# Shaping a nanobody against a streptococcal DNA alkylation repair enzyme

The target is a DNA alkylation repair enzyme from Streptococcus.

Target sequence, possibly a single domain: MSLADLLEELEAAKDLEKAGPMEAYMRNQFPFLGIVAPERNALYKKYFPSAKKAKVIDWAFVETCWEKEPREYQYVAANYLKAMQSYLTESDLPNLSVWS

Starting nanobody, numbered sequentially along the chain: QVQLVESGGGSVQAGGSLRLSCVASGDFKSFIILGWFRQAPGKEREGVAALIVAIGSTYYADSVKGRFTVSLDNAKNTVYLQMNSLKPEDTALYYCAALVIDDDDDDDTWVRIYWGQGTQVTVSA

Co-folded model of the target and the binder:
């Protein structure tokens, strides 16, 4: 189960009726897919165990999420880093620029 | 919100030492990475030293290895940079940076980088 499949499943679950209120709550500063936290948490539980087996942070995945406009992608990237933080090594530190 | 305040900069002759401090305050869950960056006139900002909080691992730029030491005092939320055997090339504005897990209300996890205002280090020949 790949992290790319996670993003495809996330995109497929978008819900314009939920997206509107979420965007209004954030003062229309960000577009949203309409994927609420319980649905996102289910995706994390499904996909992150396989990612943890690699024991290496996929920075390309983080960057991909961070560059997308809908806010849920940034939530996915943040939860991924939270889940993977024990696998950070000194060789990962040059990748700090993707966080700005 | 997290605030980072650096101190300890100043002027020193080559071969000297300085200890920079960065006090972190505010509302946060945990640090992922605490680090020091620097920017010299006419150059891009570069990473100097960092600490991965969960495992205690450290990173140093090649130019400072063996001379600089990064450390954390969890009780005071303070990260330090001990700089020994300073060289004129170390002259720069030094910034503290923190990558923080900053959970929003209840459900949302967010990761955010915070920067201090910087403290000047000047090393004369």
């Amino acid at each position: 189960m790949s992290l790319a499949d996670l993003l495809e499943e996330l995109e497929a679950a978008k819900d314009l009726e939920k997206a509107g209120p979420m965007e209004a709550y954030m003062r229309n500063q960000f577009p949203f897919l309409g994927i609420v936290a319980p649905e996102r948490n289910a995706l994390y539980k499904k996909y992150f165990p396989s990612a943890k087996k690699a024991k290496v942070i996929d920075w390309a995945f983080v960057e991909t999420c961070w560059e997308k406009e809908p806010r849920e992608y940034q939530y996915v990237a943040a939860n991924y880093l939270k889940a993977m933080q024990s696998y950070l090594t000194e060789s990962d530190l040059p990748n700090l620029s993707v966080w700005s | 919100q997290v605030q980072l305040v650096e101190s300890g900069g100043g002027s020193v002759q080559a071969g000297g030492s300085l200890r920079l401090s960065c006090v972190a305050s505010g509302d946060f869950k945990s640090f992922i990475i605490l680090g020091w960056f620097r920017q010299a006139p006419g150059k891009e900002r570069e990473g100097v030293a960092a600490l991965i909080v969960a495992i205690g691992s450290t990173y140093y730029a090649d130019s400072v290895k063996g001379r600089f030491t990064v450390s954390l005092d969890n009780a005071k939320n303070t990260v330090y940079l001990q700089m020994n055997s300073l060289k004129p090339e170390d002259t720069a504005l030094y910034y503290c940076a923190a990558l923080v897990i900053d959970d929003d209300d209840d459900d949302d996890t967010w990761v955010r980088i915070y920067w201090g205002q910087g403290t000047q280090v000047t090393v004369s020949a």

All structures and binding outcomes here are computed predictions, not measurements.

## CDR3 and CDR2 at the target surface

Does the variant with the binder mutations Asp108 to Glu and Val111 to Leu outperform the starting design? Yes, it is predicted to bind better. The starting design has no reliable placement on the target, whereas this variant settles into one. In CDR3, Glu108 forms a salt bridge with target Arg40 and rests on Tyr75, while Leu111 meets target Ala78 and Leu81.

Each side chain grows by one carbon, which may supply missing reach, although their effects cannot be separated. Both are kept, and this variant becomes the reference, the best design so far.

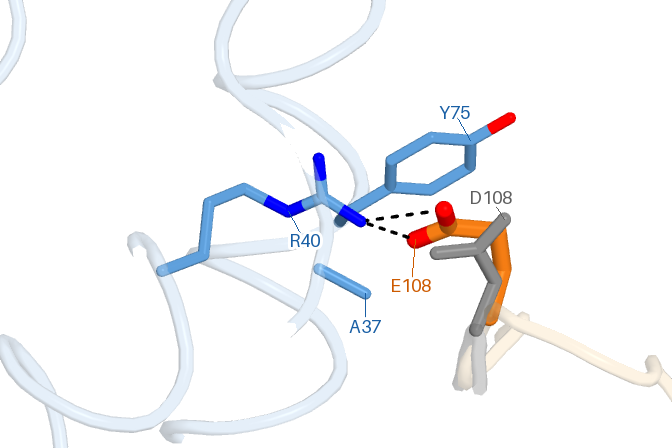
Asp108 to Glu, with the old side chain in gray, the new one in orange and target Ala37, Arg40 and Tyr75 in blue. Only one of the repeated predictions is pictured each time, with dashes for its possible hydrogen bonds; the discussion ignores those that don't recur across predictions.

Do Ile52 to Tyr and Leu111 to Phe together tend to improve or spoil binding? They tend to spoil it in the prediction. In the reference, Ile52 of CDR2 lies against target Leu88 and Thr89, and Leu111 against target Ala78 and Leu81. With both rings present, the binder can no longer be placed with confidence. Crowding at either site is a possible cause, and neither mutation is kept.

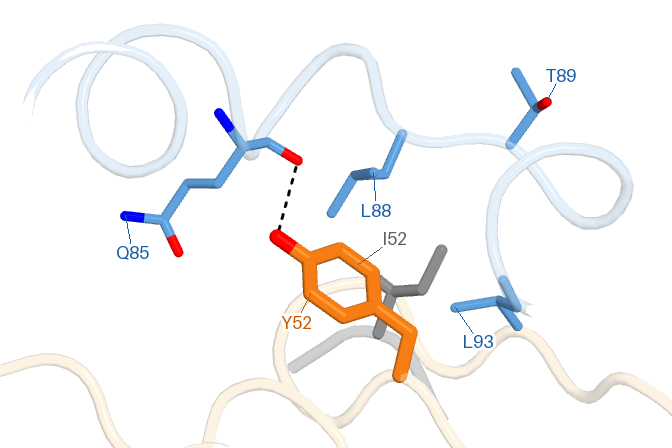
Ile52 to Tyr beside target Gln85, Leu88, Thr89 and Leu93.

What consequence does Thr109 to His have? Predicted binding becomes weaker. Thr109 in CDR3 sits against target Ala78 and Asn79 and hydrogen bonds to the latter, while the histidine variant has no dependable bound arrangement. A small hydroxyl-bearing side chain probably fits this helix surface better than a ring, and threonine stays.

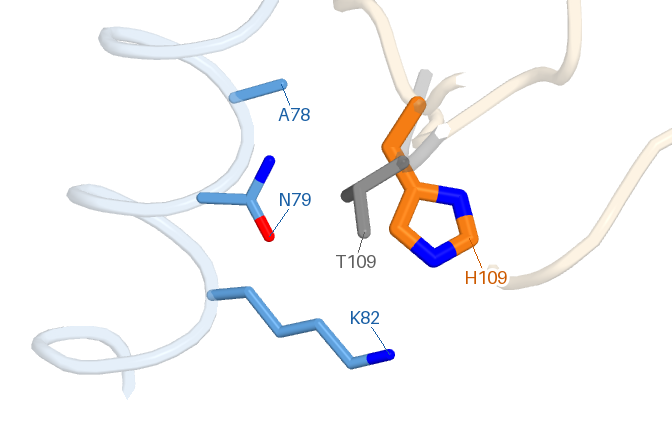
Thr109 to His beside target Ala78, Asn79 and Lys82.

Is the variant with Ser57 to Ala and Trp110 to Ile a stronger or weaker binder than the reference? Much stronger, by prediction. Position 57 in CDR2 has no lasting target contact before or after. In CDR3, Trp110 spreads over target Arg71, Gln74 and Tyr75, whereas Ile110 rests only on Tyr75. Binder Asp104 now forms a salt bridge with Arg71 and both packs against and hydrogen bonds to Tyr75, although binder Thr109 loses its hydrogen bond to Asn79.

Removing the bulky indole may let Asp104 reach these partners, but a contribution from Ala57 cannot be excluded. Both mutations enter the reference.

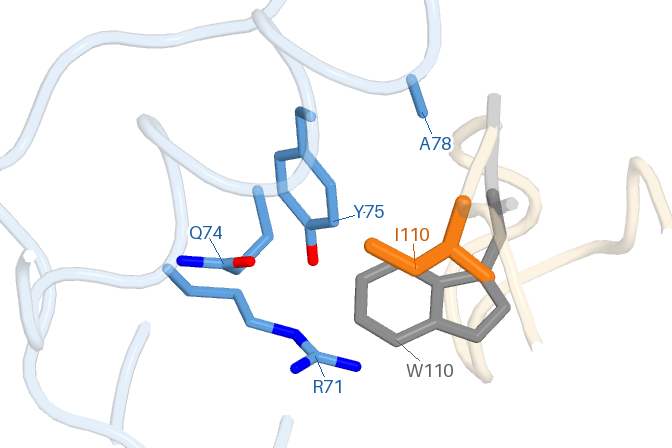
Trp110 to Ile beside target Arg71, Gln74, Tyr75 and Ala78.

Will the target be bound less tightly after Leu99 to Phe and Leu111 to Phe? No, about equally tightly in the model. Both CDR3 rings keep the leucines' partners, with Phe99 adding target Val98 to Leu96, and Phe111 adding target Trp66 to Ala78 and Leu81. Among other shifts, binder Ala54 and Ile55 leave target Gln85 and Ser86. Gains and losses may cancel, and the reference is unchanged.

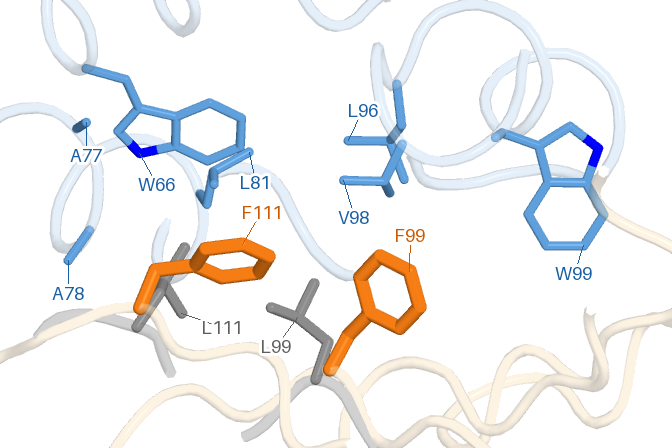
Leu99 to Phe and Leu111 to Phe with target Trp66, Ala78, Leu81, Leu96 and Val98.

Up, down or flat: where do Thr58 to Asn and Asp104 to Ile send predicted binding? Down. Position 58 in CDR2 gives up only a faint contact with target Glu90. Ile104 merely grazes target Arg71 and Tyr75, without the aspartate's salt bridge or hydrogen bond. Binder Asp105 and Asp106 also lose their packing in the target's Tyr25 and Met26 region. Removing the acid opposite an arginine is the likelier cause, and neither mutation is retained.

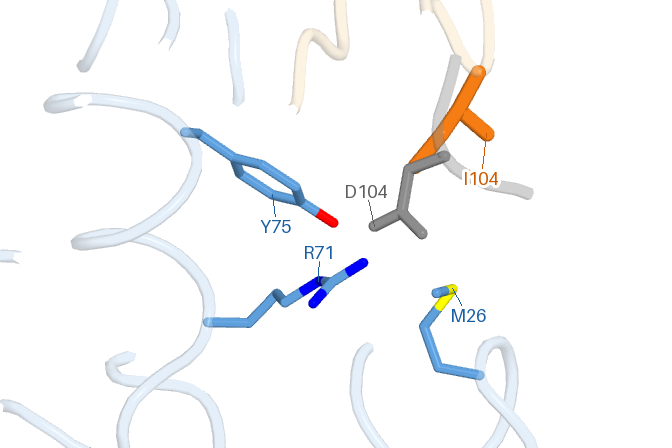
Asp104 to Ile beside target Met26, Arg71 and Tyr75.

## The target's nonpolar surface, from Ala78 to Trp99

Does the variant with Ala50 to Lys and Leu99 to Asn outperform the reference? No, they are predicted to perform about alike. Ala50 in CDR2 only brushes target Leu93, while Lys50 lies along Leu93 and Trp99 and hydrogen bonds to the Trp99 backbone. Binder Asn99 trades the leucine's contact with target Leu96 for packing and a hydrogen bond with target Trp99. However, binder Tyr59 leaves Leu93, and Leu111 leaves target Ala78 and Leu81. The new bonds may simply offset the lost packing, and the reference stands.

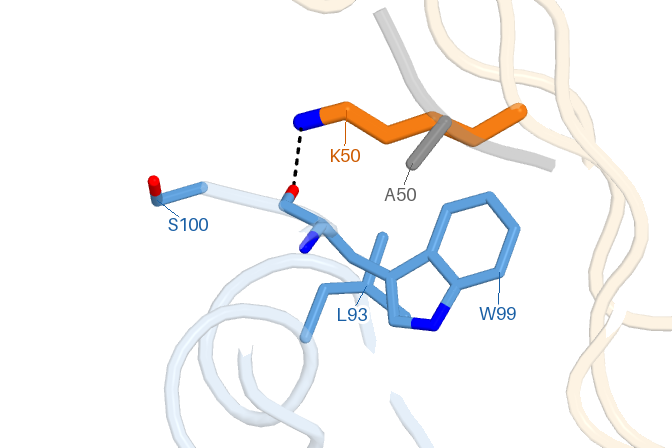
Ala50 to Lys beside target Leu93, Trp99 and Ser100.

Do Ile32 to Pro and Thr58 to Leu tend to improve or spoil binding? They are predicted to spoil it badly. Ile32 in CDR1 lightly touches target Gln85 and Leu88, and proline retains only the touch on Gln85. Position 58 still skims target Glu90, while binder Ala54 loses its packing on Gln85. These small changes do not explain so large a drop, though proline might distort the loop backbone. Both mutations are dropped.

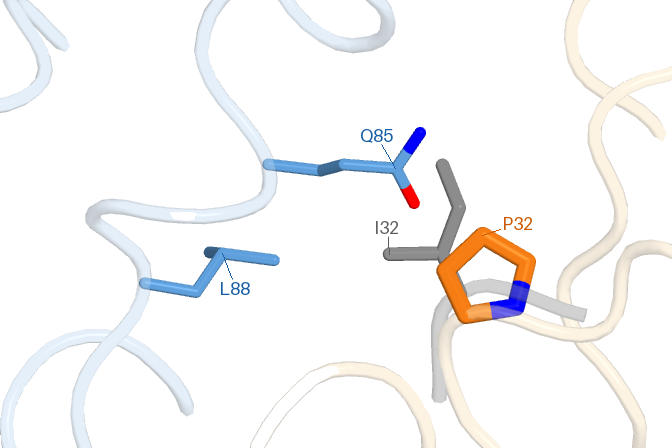
Ile32 to Pro beside target Gln85 and Leu88.

What does Leu111 to Tyr do to binding? It becomes far weaker in the prediction. Tyrosine keeps the leucine's contacts with target Ala78 and Leu81 and adds Trp66, so the contacts alone do not account for the result. Phenylalanine reaches the same residues without a net penalty when paired with Leu99 to Phe. This suggests a cost for putting a hydroxyl into a nonpolar site, perhaps compounded by bulk. Leucine stays.

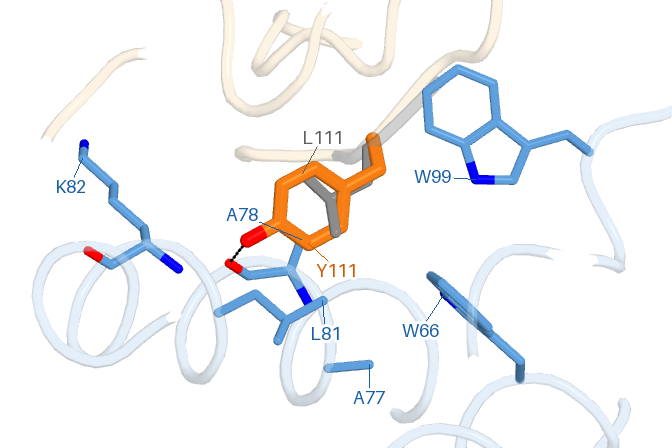
Leu111 to Tyr with target Trp66, Ala78, Leu81 and their neighbors.

Is the variant with Ala50 to Ile and Ile52 to Ala a stronger or weaker binder than the reference? Stronger, as computed. Ile50 packs against target Leu93 and Pro94, where alanine hardly reaches Leu93. Ala52 gives up target Thr89 but keeps Leu88 and Leu93. Binder Ile32, Ile33 and Tyr59 gain packing on target Gln85, Leu88 and Pro94 respectively, while binder Leu99 leaves target Leu96.

Moving nonpolar bulk along CDR2 seems to seat both it and CDR1 more snugly. The mutations are carried forward as a pair.

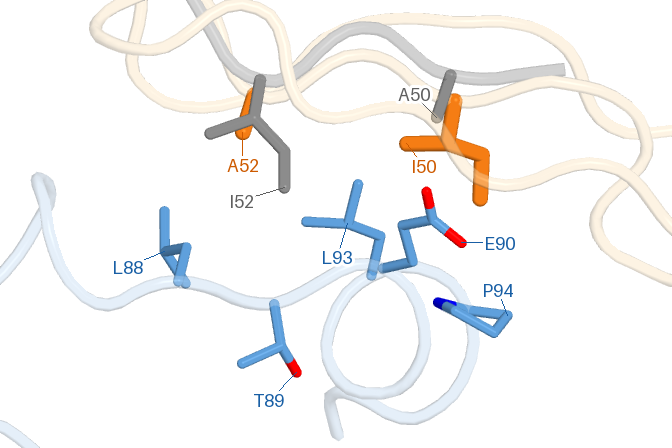
Ala50 to Ile and Ile52 to Ala with target Leu88, Thr89, Leu93 and Pro94.

Will the target be bound less tightly after Ile32 to Leu? No, it is expected to be bound more tightly. Ile32 rests on target Gln85, and Leu32 reaches Leu88 as well. The two side chains are the same size, but leucine branches farther from the backbone, which plausibly brings a methyl group against the target's leucine. Leu32 joins the reference.

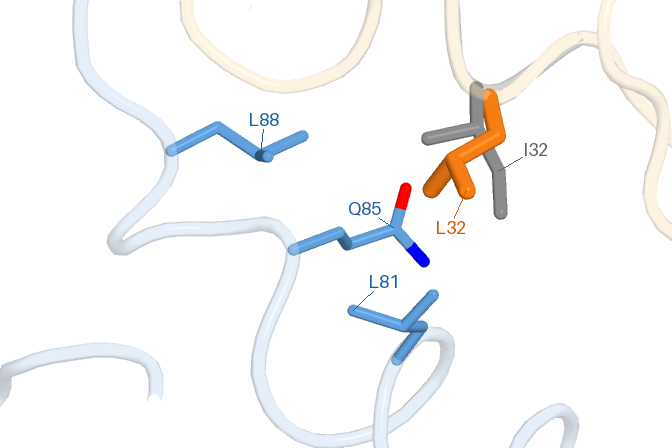
Ile32 to Leu beside target Leu81, Gln85 and Leu88.

Is predicted binding up, down or flat after Ile113 to Asp? Down. Either side chain at this CDR3 position lies against target Trp99. Elsewhere, binder Ile33 leaves target Leu88 and Leu93, and framework Arg45 loses its hydrogen bond to the Trp99 backbone. New contacts with target Leu96 and Ser97 apparently do not compensate. A carboxylate is costly to take out of water and probably suits the indole poorly, so isoleucine remains.

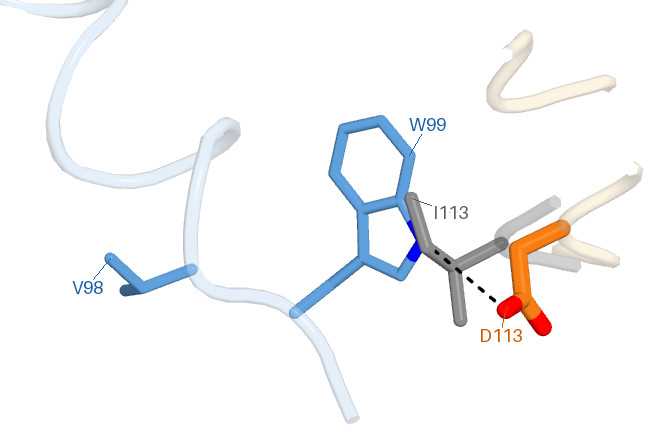
Ile113 to Asp beside target Val98 and Trp99.

Does the variant with Tyr59 to Met and Ile110 to Leu outperform the reference? No, it is predicted to underperform by a wide margin. Tyr59 in CDR2 covers target Leu93 and Pro94, whereas Met59 turns to Leu88, Thr89 and Glu90. Despite some gains elsewhere, binder Ile33, Phe37 and Ile50 lose target Leu93, Trp99 and Pro94 respectively. Leu110 extends beyond target Tyr75 to Arg71 and Gln74, as tryptophan does at that position. Either mutation could unsettle the fit, and neither is kept.

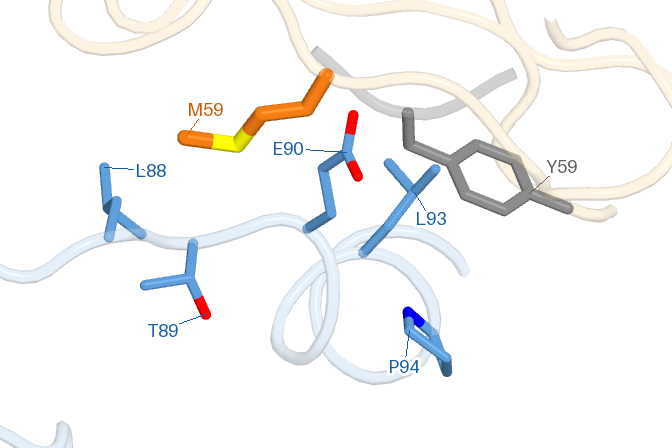
Tyr59 to Met with target Leu88, Thr89, Glu90, Leu93 and Pro94.

Do Tyr59 to Gly and Leu111 to Phe tend to improve or spoil binding? They spoil it severely in the model. Glycine gives up the tyrosine's packing on target Leu93 and Pro94 and only skims Glu90 and Leu93. Phe111 adds target Trp66 and Ala77, and binder Lys65 gains a salt bridge with Glu90, but binder Ala52 leaves Leu93 and Arg45 loses its hydrogen bond. Because Phe111 is tolerated in one earlier variant, the missing ring at 59 is the stronger suspect. The reference holds.

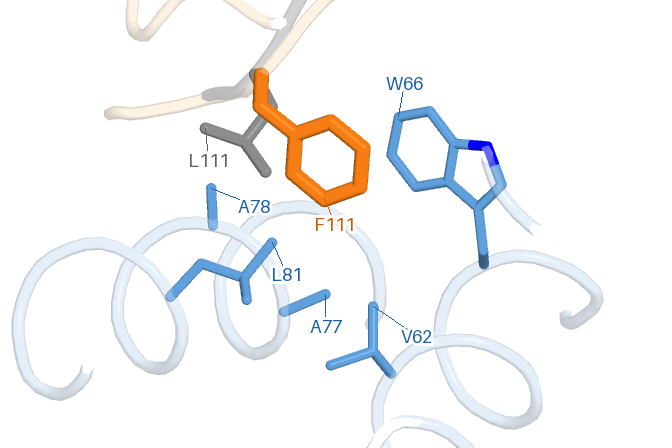
Leu111 to Phe with target Val62, Trp66, Ala77, Ala78 and Leu81.

## The interface edges and the acidic stretch of CDR3

What consequence does Phe28 to Met have? Essentially none, as predicted binding is about unchanged. Neither side chain at this CDR1 position makes a persistent target contact, which probably explains the indifference. Elsewhere, binder Asp106 gains target Met26 and binder Leu32 loses target Leu88. The reference keeps phenylalanine.

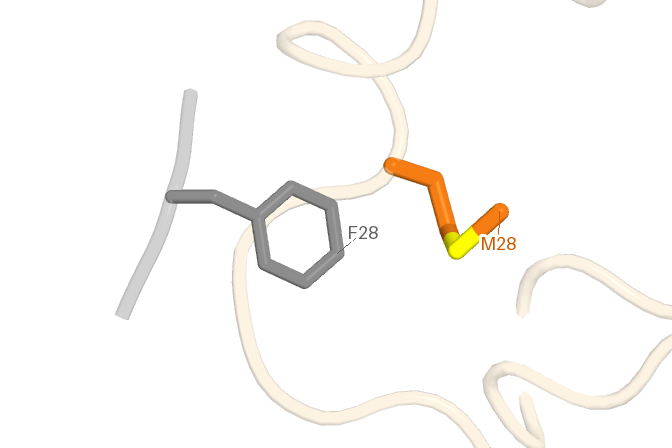
Phe28 to Met, with the old binder overlaid on the new pose and no target residue near enough to draw.

Is the variant with Asp104 to Trp and Thr109 to Tyr a stronger or weaker binder than the reference? Far weaker, by prediction. Trp104 preserves packing on target Met26 and Tyr75, and even a hydrogen bond to Tyr75, but cannot form the salt bridge with Arg71. Position 109 moves from target Ala78 to Lys82. Binder Asp105 loses target Met26 and its salt bridge with Arg27, and binder Asp106 leaves target Tyr25. Lost charge pairing and added bulk may both disturb the loop, and neither mutation is adopted.

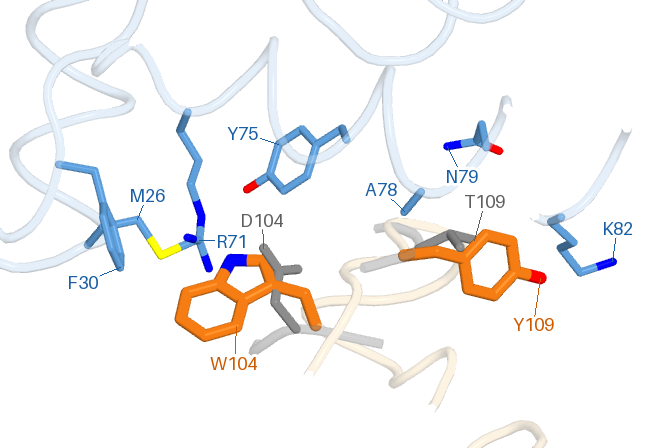
Asp104 to Trp and Thr109 to Tyr with target Met26, Arg71, Tyr75, Ala78 and Lys82.

Will the target be bound less tightly after Ala52 to Pro and Ala54 to Gly? Yes, less tightly in the prediction. Pro52 keeps target Leu93 but loses Leu88, and Gly54 lacks the methyl group that rests on target Gln85. Both mutations also alter backbone flexibility, so the shape of CDR2 may suffer along with its packing. Both alanines stay.

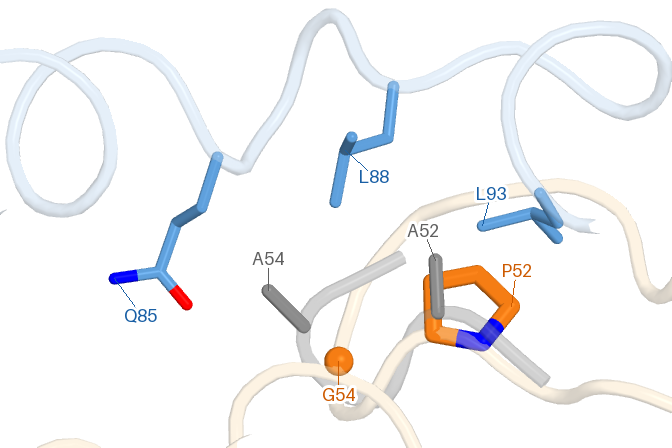
Ala52 to Pro and Ala54 to Gly with target Gln85, Leu88 and Leu93.

Up, down or flat: how do Ile101 to Leu and Asp106 to Asn affect predicted binding? Roughly flat. Either residue at 101 lies against target Lys82. Asn106 keeps target Tyr25 and adds Met26, while binder Thr109 loses target Ala78. Asp106 has no salt bridge to lose, which may be why a neutral replacement is tolerated. The reference is retained.

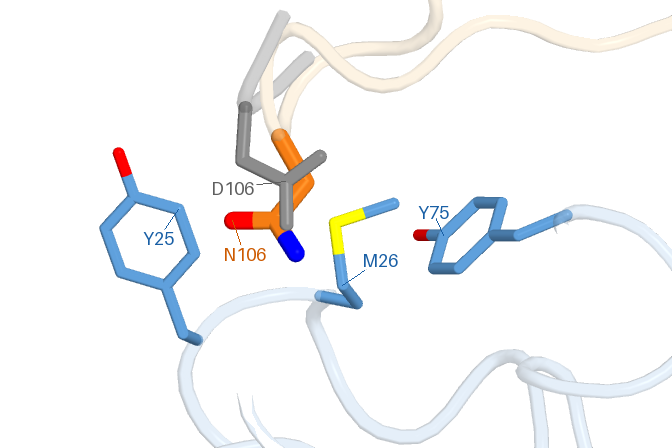
Asp106 to Asn beside target Tyr25, Met26 and Tyr75.

## The whole interface

The best design carries Ile32 to Leu, Ala50 to Ile, Ile52 to Ala, Ser57 to Ala, Asp108 to Glu, Trp110 to Ile and Val111 to Leu. It has a confidently modelled interface and is predicted to bind far better than the starting design.

Its sequence is: QVQLVESGGGSVQAGGSLRLSCVASGDFKSFLILGWFRQAPGKEREGVAILAVAIGATYYADSVKGRFTVSLDNAKNTVYLQMNSLKPEDTALYYCAALVIDDDDDDETILRIYWGQGTQVTVSA

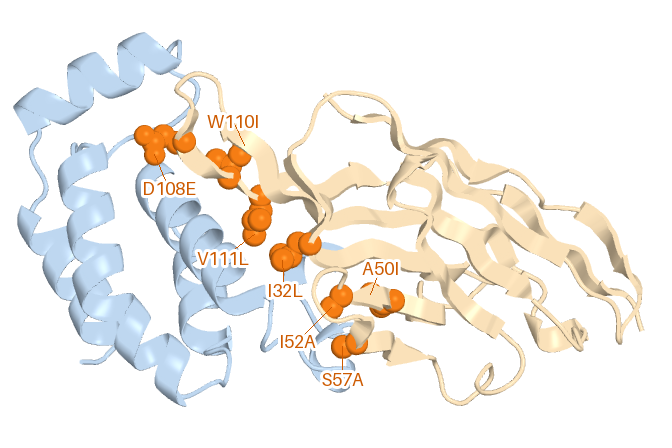
The final complex, with the target in pale blue, the binder in pale orange and side chains that differ from the start as orange spheres.

The predictions favor an acidic CDR3 opposite the target's arginines, with binder Asp104, Asp105 and Glu108 paired to Arg71, Arg27 and Arg40 respectively. Beside these, they favor moderately sized side chains along the target helix: Thr109 on Ala78, Ile110 on Tyr75, and Leu111 on Ala78 and Leu81.

Around target Leu88, Leu93 and Pro94, they favor closely fitted nonpolar packing from binder Leu32, Ile33 and Ile50, a small Ala52 and the ring of Tyr59. Target Trp99 is best met by nonpolar binder residues, including Phe37, Ile113 and Trp115, with Arg45 bonding to its backbone.

Single mutations argue against histidine at binder position 109, tyrosine at 111 and aspartate at 113. Paired mutations warn, less specifically, against replacing Asp104 or Tyr59, putting tyrosine at 52, or putting proline at 32 or 52. Extra contacts alone do not ensure better predicted binding, and the favored side chains are those that fit while leaving the salt bridges and most neighboring packing intact.